Q: The target is the molybdopterin synthase sulfur carrier subunit: MTILLFGITKDIIGSATLKLNTSDEKELQIRTVGELKNYLGEHYPKLNTLSSLAVAVNSTFAENESLVNEKDEIALIPPVSGG

The starting antibody Fv, numbered sequentially along its heavy (H:) and light (L:) chains, is: VH: EVQLVESGGGLVQPGGSLRLSCAASGFTINGFEINWVRQAPGKGLEWVGEILVFGEYVTTHYAESVKGRFTISRDDSKNSLYLQMNSLKTEDTAVYYCARDPLFRRWALSGDGYKHPWGQGTTVTVSS VL: DIVMTQTPLSLSVTPGQPASISCKSSQSLDPDDGDSLLNWVLQKPGQSPQRLIYEVSNRASGVPDRFSGSGSGTDFTLKISRVEAEDVGVYYCMQEDVTITFGQGTKLEIK

Modelled complex:
Amino acid sequence: MTILLFGITKDIIGSATLKLNTSDEKELQIRTVGELKNYLGEHYPKLNTLSSLAVAVNSTFAENESLVNEKDEIALIPPVSGG
Amino acid sequence: EVQLVESGGGLVQPGGSLRLSCAASGFTINGFEINWVRQAPGKGLEWVGEILVFGEYVTTHYAESVKGRFTISRDDSKNSLYLQMNSLKTEDTAVYYCARDPLFRRWALSGDGYKHPWGQGTTVTVSS
Amino acid sequence: DIVMTQTPLSLSVTPGQPASISCKSSQSLDPDDGDSLLNWVLQKPGQSPQRLIYEVSNRASGVPDRFSGSGSGTDFTLKISRVEAEDVGVYYCMQEDVTITFGQGTKLEIK
Repeated sequence: MTILLFGITKDIIGSATLKLNTSDEKELQIRTVGELKNYLGEHYPKLNTLSSLAVAVNSTFAENESLVNEKDEIALIPPVSGG
Repeated sequence: EVQLVESGGGLVQPGGSLRLSCAASGFTINGFEINWVRQAPGKGLEWVGEILVFGEYVTTHYAESVKGRFTISRDDSKNSLYLQMNSLKTEDTAVYYCARDPLFRRWALSGDGYKHPWGQGTTVTVSS
Repeated sequence: DIVMTQTPLSLSVTPGQPASISCKSSQSLDPDDGDSLLNWVLQKPGQSPQRLIYEVSNRASGVPDRFSGSGSGTDFTLKISRVEAEDVGVYYCMQEDVTITFGQGTKLEIK
């Protein structure tokens, strides 16, 4: 699963992309946008300080209940901030 | 035809402010990442910042040299972007370009992303 | 920030001869997955910059096939198989990650 990062999320995570291995052998079980957000907030706590964090899946805004798959193109879209 | 046109450059004293415009035609700015890049006289290219407009969401990111002084914003009704430059320094003297995704492959936004609309640039001179 | 170092900084070539420009990054540009976000840009005299190569080796639309890019890790190369008069200008490599940085530029001139 590849996540495209924009704005301040690049600074928080330290790259323009983040790859997550969601195979069962890695025990990383992320099936929804909500689960993805929780995982990211646990591993990158500064994400939890953002006033909002939108997720797009394959160029469409997604709700927390939306499913995510290994082949999906996912983007994190943070609020406008003073960089 | 896809075009970007910069405007608003001029002569300004150190500590002053200036607002540049980037008007888009042939595409809508919603759904694209657009960058500001500058070139000081006789020097190479320097990235200034980026803006992504996606639905009602807008996100920006800035080079360290301008962070806190420059702000990128949008006006969807005019299909335009702005670069607000405050606390200008002599080292901000440059030609300023706005550029759509011809240099930056992110988010597969269009097949025409390989067309490379850079504007002609607008000149900012910061001098006492 | 990632520093991009180009060599040579100036290049004088006889028309019809090949040219090669090297770009080195201060840290690996290889992602754990996918392609490196390494690009090549040309600024012809008196013009705004234009993209030549994206993601190491892909030619932008309208770019002649005499231009080719290659490399991985920290080492990248732009080659022109047969230089033509219209190829004069300054060539920049450019990386995309948290920030975006350019090499110093390589000025190509015709002998």

A: The structures and outcomes that follow are all computed predictions, not measurements.

Q: Hypothetically, would E to P at position H:50, W to Y at H:107, D to N at L:33 and D to Y at L:97 make binding worse or better?

A: Worse, by prediction. In the starting design, H:E50 forms a salt bridge with target K10, L:D97 hydrogen-bonds to target K10 and A16, H:W107 covers target L4, F6, S59 and A75, and L:D33 meets target K19. The variant cannot be placed reliably, so losing the charge pair is only one possible cause.

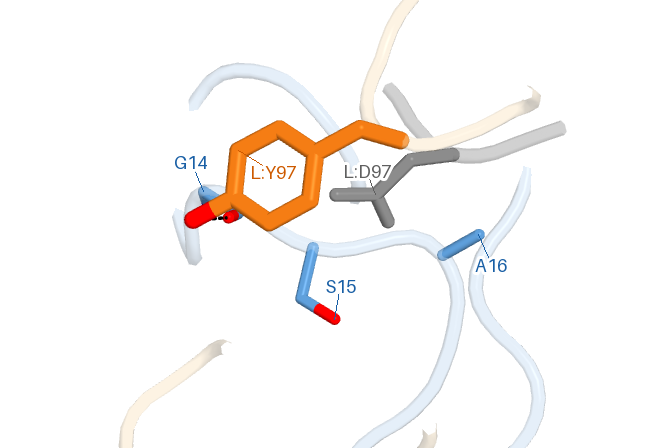
D to Y at L:97 beside target G14, S15 and A16, with the old side chain gray, the new one orange and the target blue. Each close-up shows one of several predicted models, with close polar atoms joined by dashes; the text follows the consensus of the predictions, so the two can differ.

Q: Do L to A at position H:103, D to N at L:33 and D to L at L:35 reduce binding?

A: No, they increase predicted binding, and this becomes the running best. H:A103 grazes target L4 and F6, where leucine made no lasting contact. L:N33 brushes target T17, L18 and K19 instead of resting against K19, and L:35 has no stable contact either way. Such faint contacts do not explain the gain.

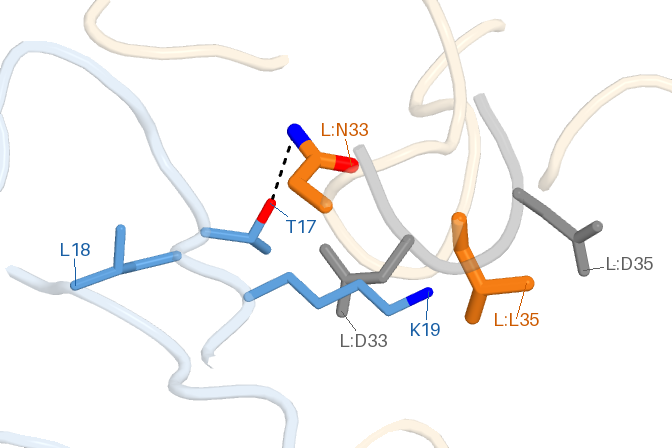
D to N at L:33 and D to L at L:35, with target T17, L18 and K19.

Q: In the computational model, do Y to D at position H:57 and E to D at L:96 tighten or loosen the complex?

A: They loosen it greatly, leaving no trustworthy pose. H:Y57 lies against target A54 and F61, while L:E96 only skims target A16. Trading an aromatic ring for a small charged group beside a hydrophobic patch seems the likelier cost.

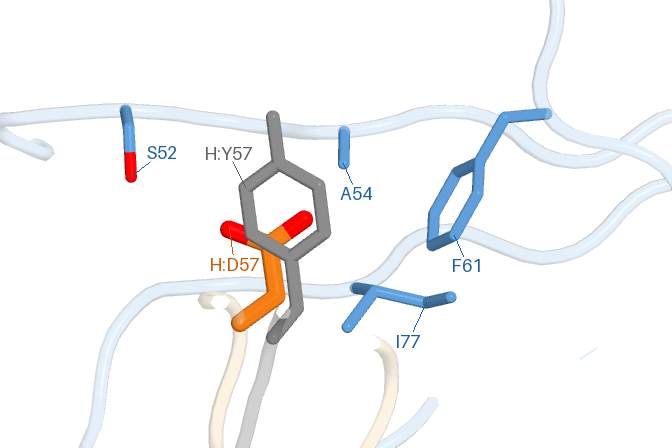
Y to D at H:57, overlaid near target A54, F61 and I77.

Q: Weaker or stronger: the binder with R to H at position H:106, D to Y at L:32, E to W at L:96 and D to Y at L:97?

A: Much weaker in the prediction, with its placement uncertain. The first three original residues touch the target only lightly, but L:D97 sits against target S15 and hydrogen-bonds to the A16 backbone. Bulky rings may disturb that fit.

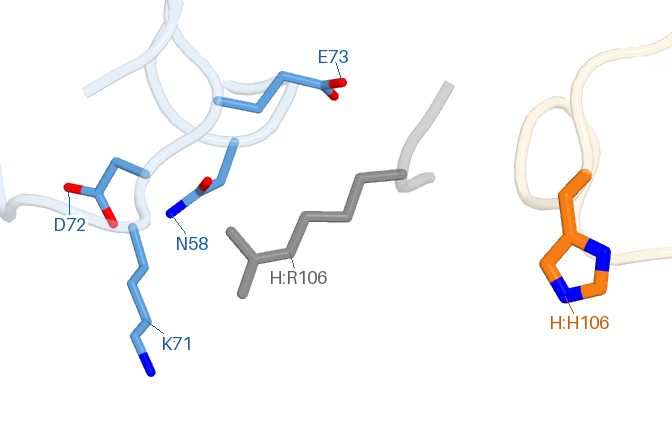
R to H at H:106, overlaid near target N58, K71 and E73.

Q: Would F to I at position H:54, G to W at H:55, Y to P at H:57 and V to K at L:98 make binding worse or better?

A: Far worse, as modelled, and the new contacts are unknown. H:F54 and H:Y57 normally cover the patch around target F61, which H:G55 grazes, and L:V98 lies against target K10. Proline may distort the heavy-chain loop, and lysine would bring like charges together.

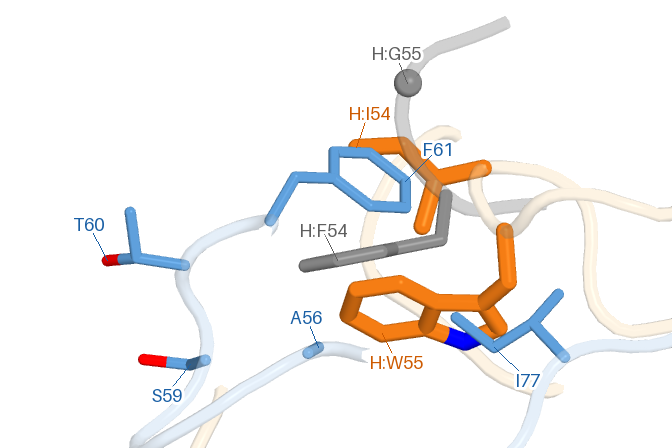
F to I at H:54 and G to W at H:55, overlaid near target A56, F61 and I77.

Q: Do D to T at position L:30, P to S at L:31, D to E at L:32 and G to T at L:34 reduce binding?

A: No, computed binding increases, and all four join the running best. L:30 and L:31 still lack steady contacts, and L:32 still brushes target K19. L:T34 adds light touches on target S15 and T17, while H:F104 loses target E73. The contacts explain little, though the loop's shape may matter.

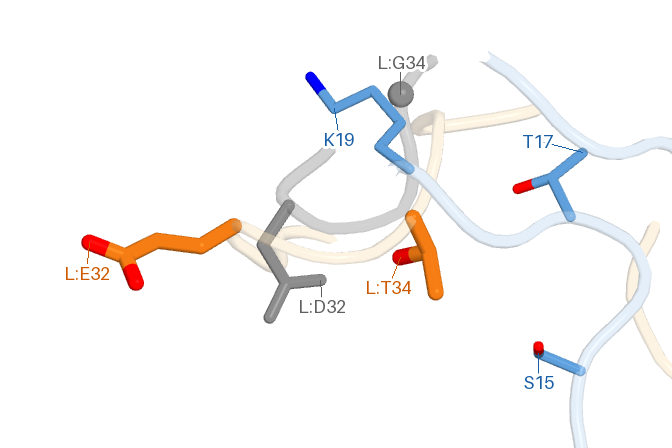
G to T at L:34 and D to E at L:32, with target S15, T17 and K19.

Q: Do E to I at position H:50, F to Y at H:104 and R to F at H:106 tighten or loosen the modelled complex?

A: They loosen it sharply, and no dependable pose emerges. Isoleucine cannot keep the salt bridge to target K10, nor phenylalanine the side-chain hydrogen bond from H:R106 to target N58. Tyrosine adds a hydroxyl where H:F104 meets target L4, S59 and A75. Any of these could contribute.

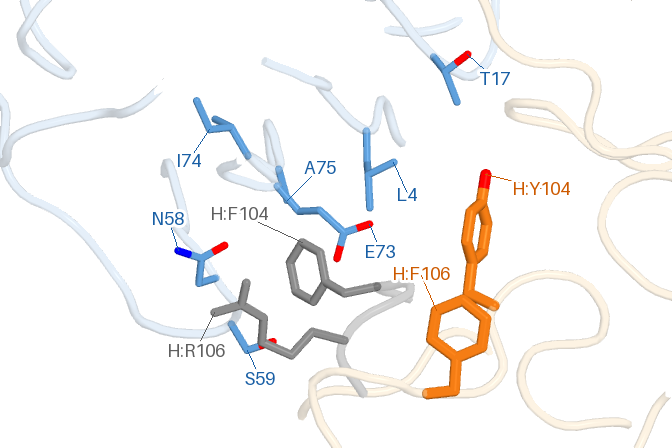
R to F at H:106 and F to Y at H:104, overlaid near target L4, N58 and E73.

Q: Weaker or stronger: D to I at position L:97 with V to S at L:98?

A: Predicted to be much weaker, with no clear binding pose. L:D97 hydrogen-bonds to target A16, and L:V98 nestles among target K10, D11, G14 and S15. Isoleucine's side chain cannot hydrogen-bond and serine offers little nonpolar surface, so the pair probably reverses the chemistry this site prefers.

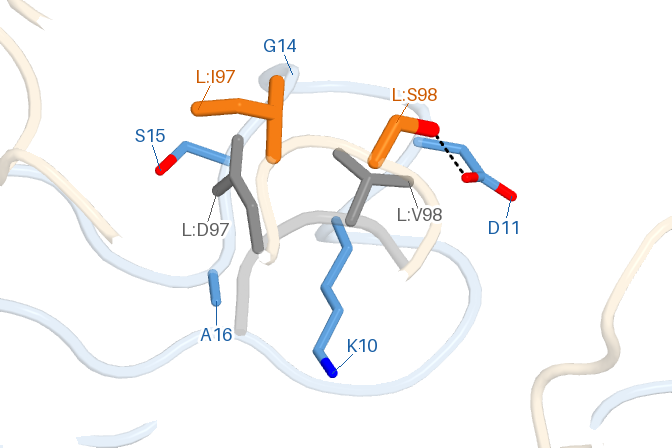
V to S at L:98 and D to I at L:97, with target K10, D11, S15 and A16.

Q: Would I to F at position H:29 and W to L at H:107 make binding worse or better?

A: Better, by prediction, and both are kept. H:29 makes no steady contact before or after. H:W107 by now rests only on target S59, and leucine gives that up, but H:F104 regains target E73 and the H:R105 backbone hydrogen-bonds to it. A smaller side chain may let its neighbours settle closer.

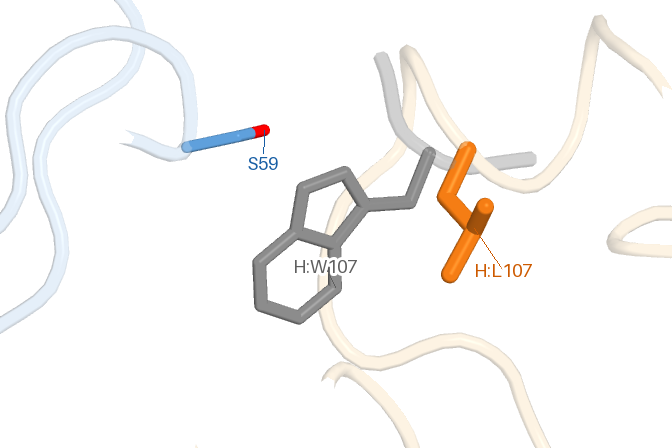
W to L at H:107, with target S59.

Q: Do E to W at position H:33, Y to W at H:57, L to E at L:35 and D to Q at L:97 reduce binding?

A: Yes, predicted binding falls steeply, despite attractive new contacts. H:W33 keeps target F6, H:W57 extends to target I77, P78 and P79, and L:E35 forms a salt bridge with target K19. However, L:35 loses target T2, L:97 loses S15, and heavy-chain contacts with G7 and V80 lapse. The added bulk may unsettle the wider fit.

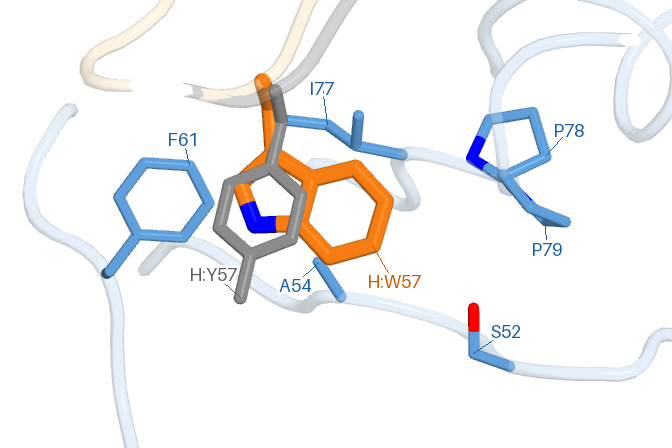
Y to W at H:57, with target A54, F61, I77, P78 and P79.

Q: In the model, do F to W at position H:54, L to K at L:37, D to E at L:97 and V to G at L:98 tighten or loosen the complex?

A: They loosen it greatly, and the pose is unresolved. L:L37 only skims the target, so the other replacements look more suspect. Tryptophan may crowd the site by target A56 and F61, glutamate may overreach the bond to target A16, and glycine removes valine's packing.

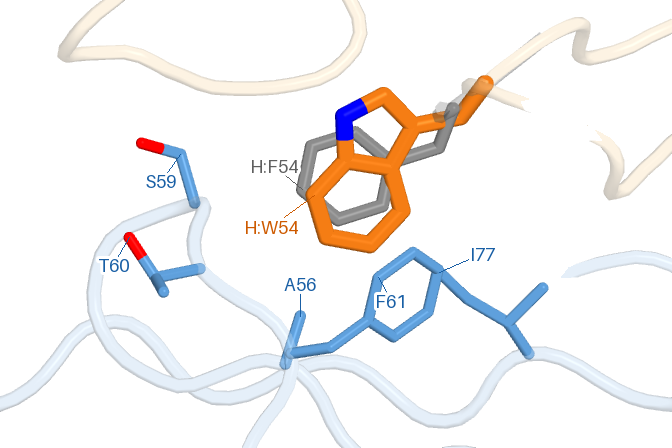
F to W at H:54, with target A56, S59, F61 and I77.

Q: Weaker or stronger: T to N at position H:59, A to V at H:103 and N to S at L:33?

A: Weaker, as computed. H:103 still meets target F6, and L:33 keeps the backbone hydrogen bond it now makes with target K19. H:59 holds target P78 but loses F6, perhaps for want of threonine's methyl group. H:E33, H:L52 and H:V58 also lose target F6, I77 and V80, respectively.

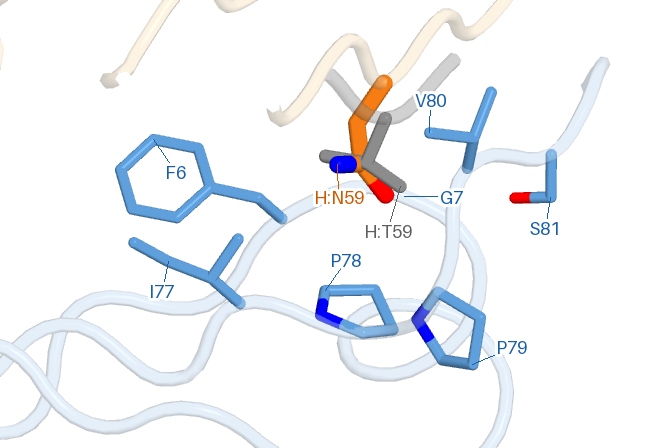
T to N at H:59, with target F6, I77 and P78.

Q: Would N to D at position H:30 and G to Y at H:113 make binding worse or better?

A: Better in the model, so both enter the running best. Neither position holds a target contact before or after, which suggests an indirect effect. H:F104 gains target N58 and the H:R106 backbone bonds to target E73, while H:T60 loses its backbone bond to target S81.

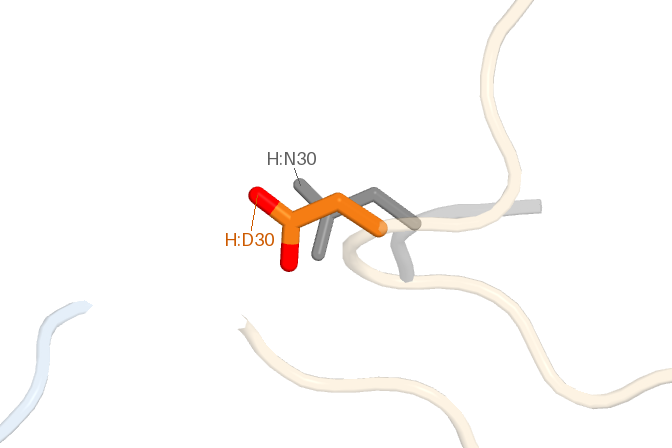
N to D at H:30, with no target residue near enough to draw.

Q: Do F to I at position H:54 and L to Y at L:37 reduce binding?

A: Yes, the predicted loss is large. H:F54 spans target A56, S59, T60, F61 and I77, whereas isoleucine reaches only the last two. L:37 also loses its light touch on target A16 and T17. The missing flat ring is the likelier cause.

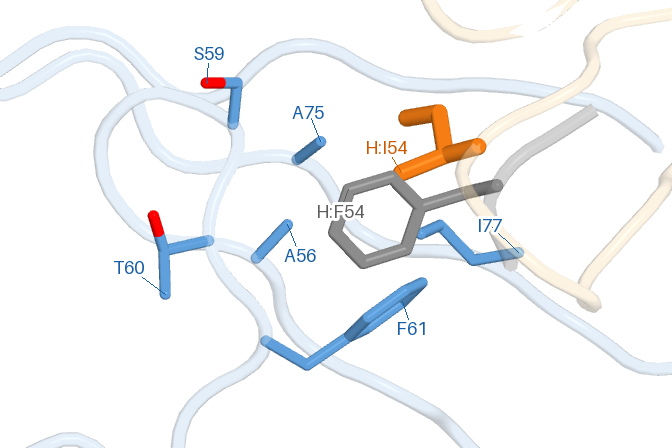
F to I at H:54, with target A56, S59, T60, F61 and I77.

Q: Do T to G at position L:34 and D to N at L:97 tighten or loosen the modelled complex?

A: They loosen it greatly, despite new heavy-chain polar contacts. L:97 now bonds to target A16 through its backbone instead of its side chain. Glycine drops threonine's light contacts, L:N33 loses its bond to target K19, and L:L35 leaves target T2. A floppier loop, the lost charge or both may be responsible.

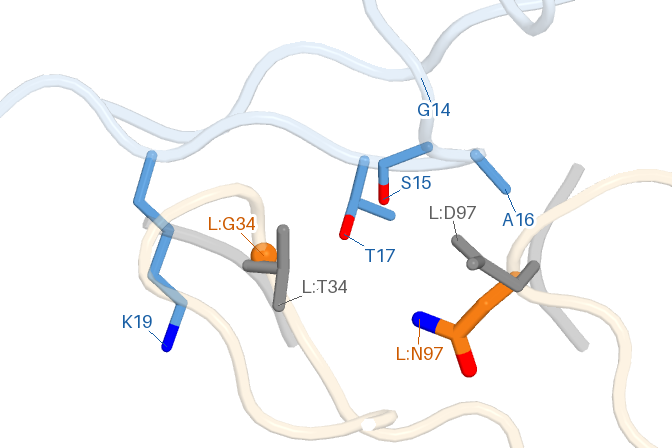
D to N at L:97 and T to G at L:34, with target S15, A16, T17 and K19.

Q: Which design comes out best overall?

A: This one, predicted to bind far better than the start: VH: EVQLVESGGGLVQPGGSLRLSCAASGFTFDGFEINWVRQAPGKGLEWVGEILVFGEYVTTHYAESVKGRFTISRDDSKNSLYLQMNSLKTEDTAVYYCARDPAFRRLALSGDYYKHPWGQGTTVTVSS VL: DIVMTQTPLSLSVTPGQPASISCKSSQSLTSENTLSLLNWVLQKPGQSPQRLIYEVSNRASGVPDRFSGSGSGTDFTLKISRVEAEDVGVYYCMQEDVTITFGQGTKLEIK

It carries H:F29, H:D30, H:A103, H:L107 and H:Y113, along with L:T30, L:S31, L:E32, L:N33, L:T34 and L:L35, and its interface is modelled with confidence.

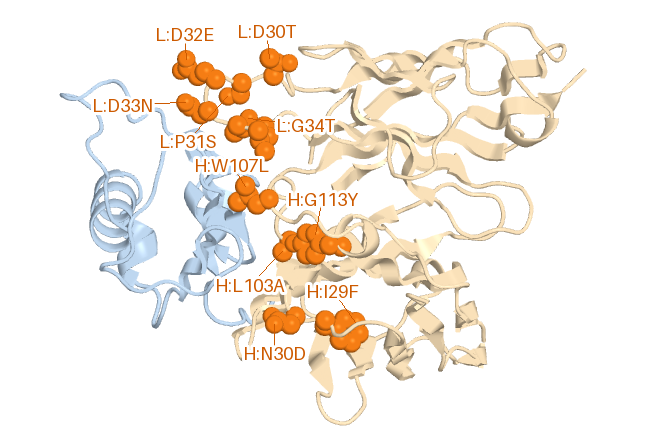
The whole final complex, with the target pale blue, the binder pale orange and side chains that differ from the start as orange spheres.

Q: What does this target want from a binder?

A: The predictions favor nonpolar cover for its hydrophobic face: aromatic H:F54 and H:Y57 around target F61, H:L52 and H:T59 on target F6, and H:F104 over target L4 and A75. Alongside, they favor acidic H:E50 opposite target K10, H:H61 hydrogen-bonded to target D11, a short acidic L:D97 at target A16 and a compact, nonpolar L:V98. Backbone hydrogen bonds complete the interface, from H:R105 and H:R106 to target E73 and from L:N33 and L:L35 to target K19 and T17.

They disfavor every variant that replaces H:E50, H:F54, H:Y57, L:D97 or L:V98, even with a larger ring or a close chemical relative, although no replacement is tested alone. The predicted gains come from keeping those residues and adjusting the loops around them.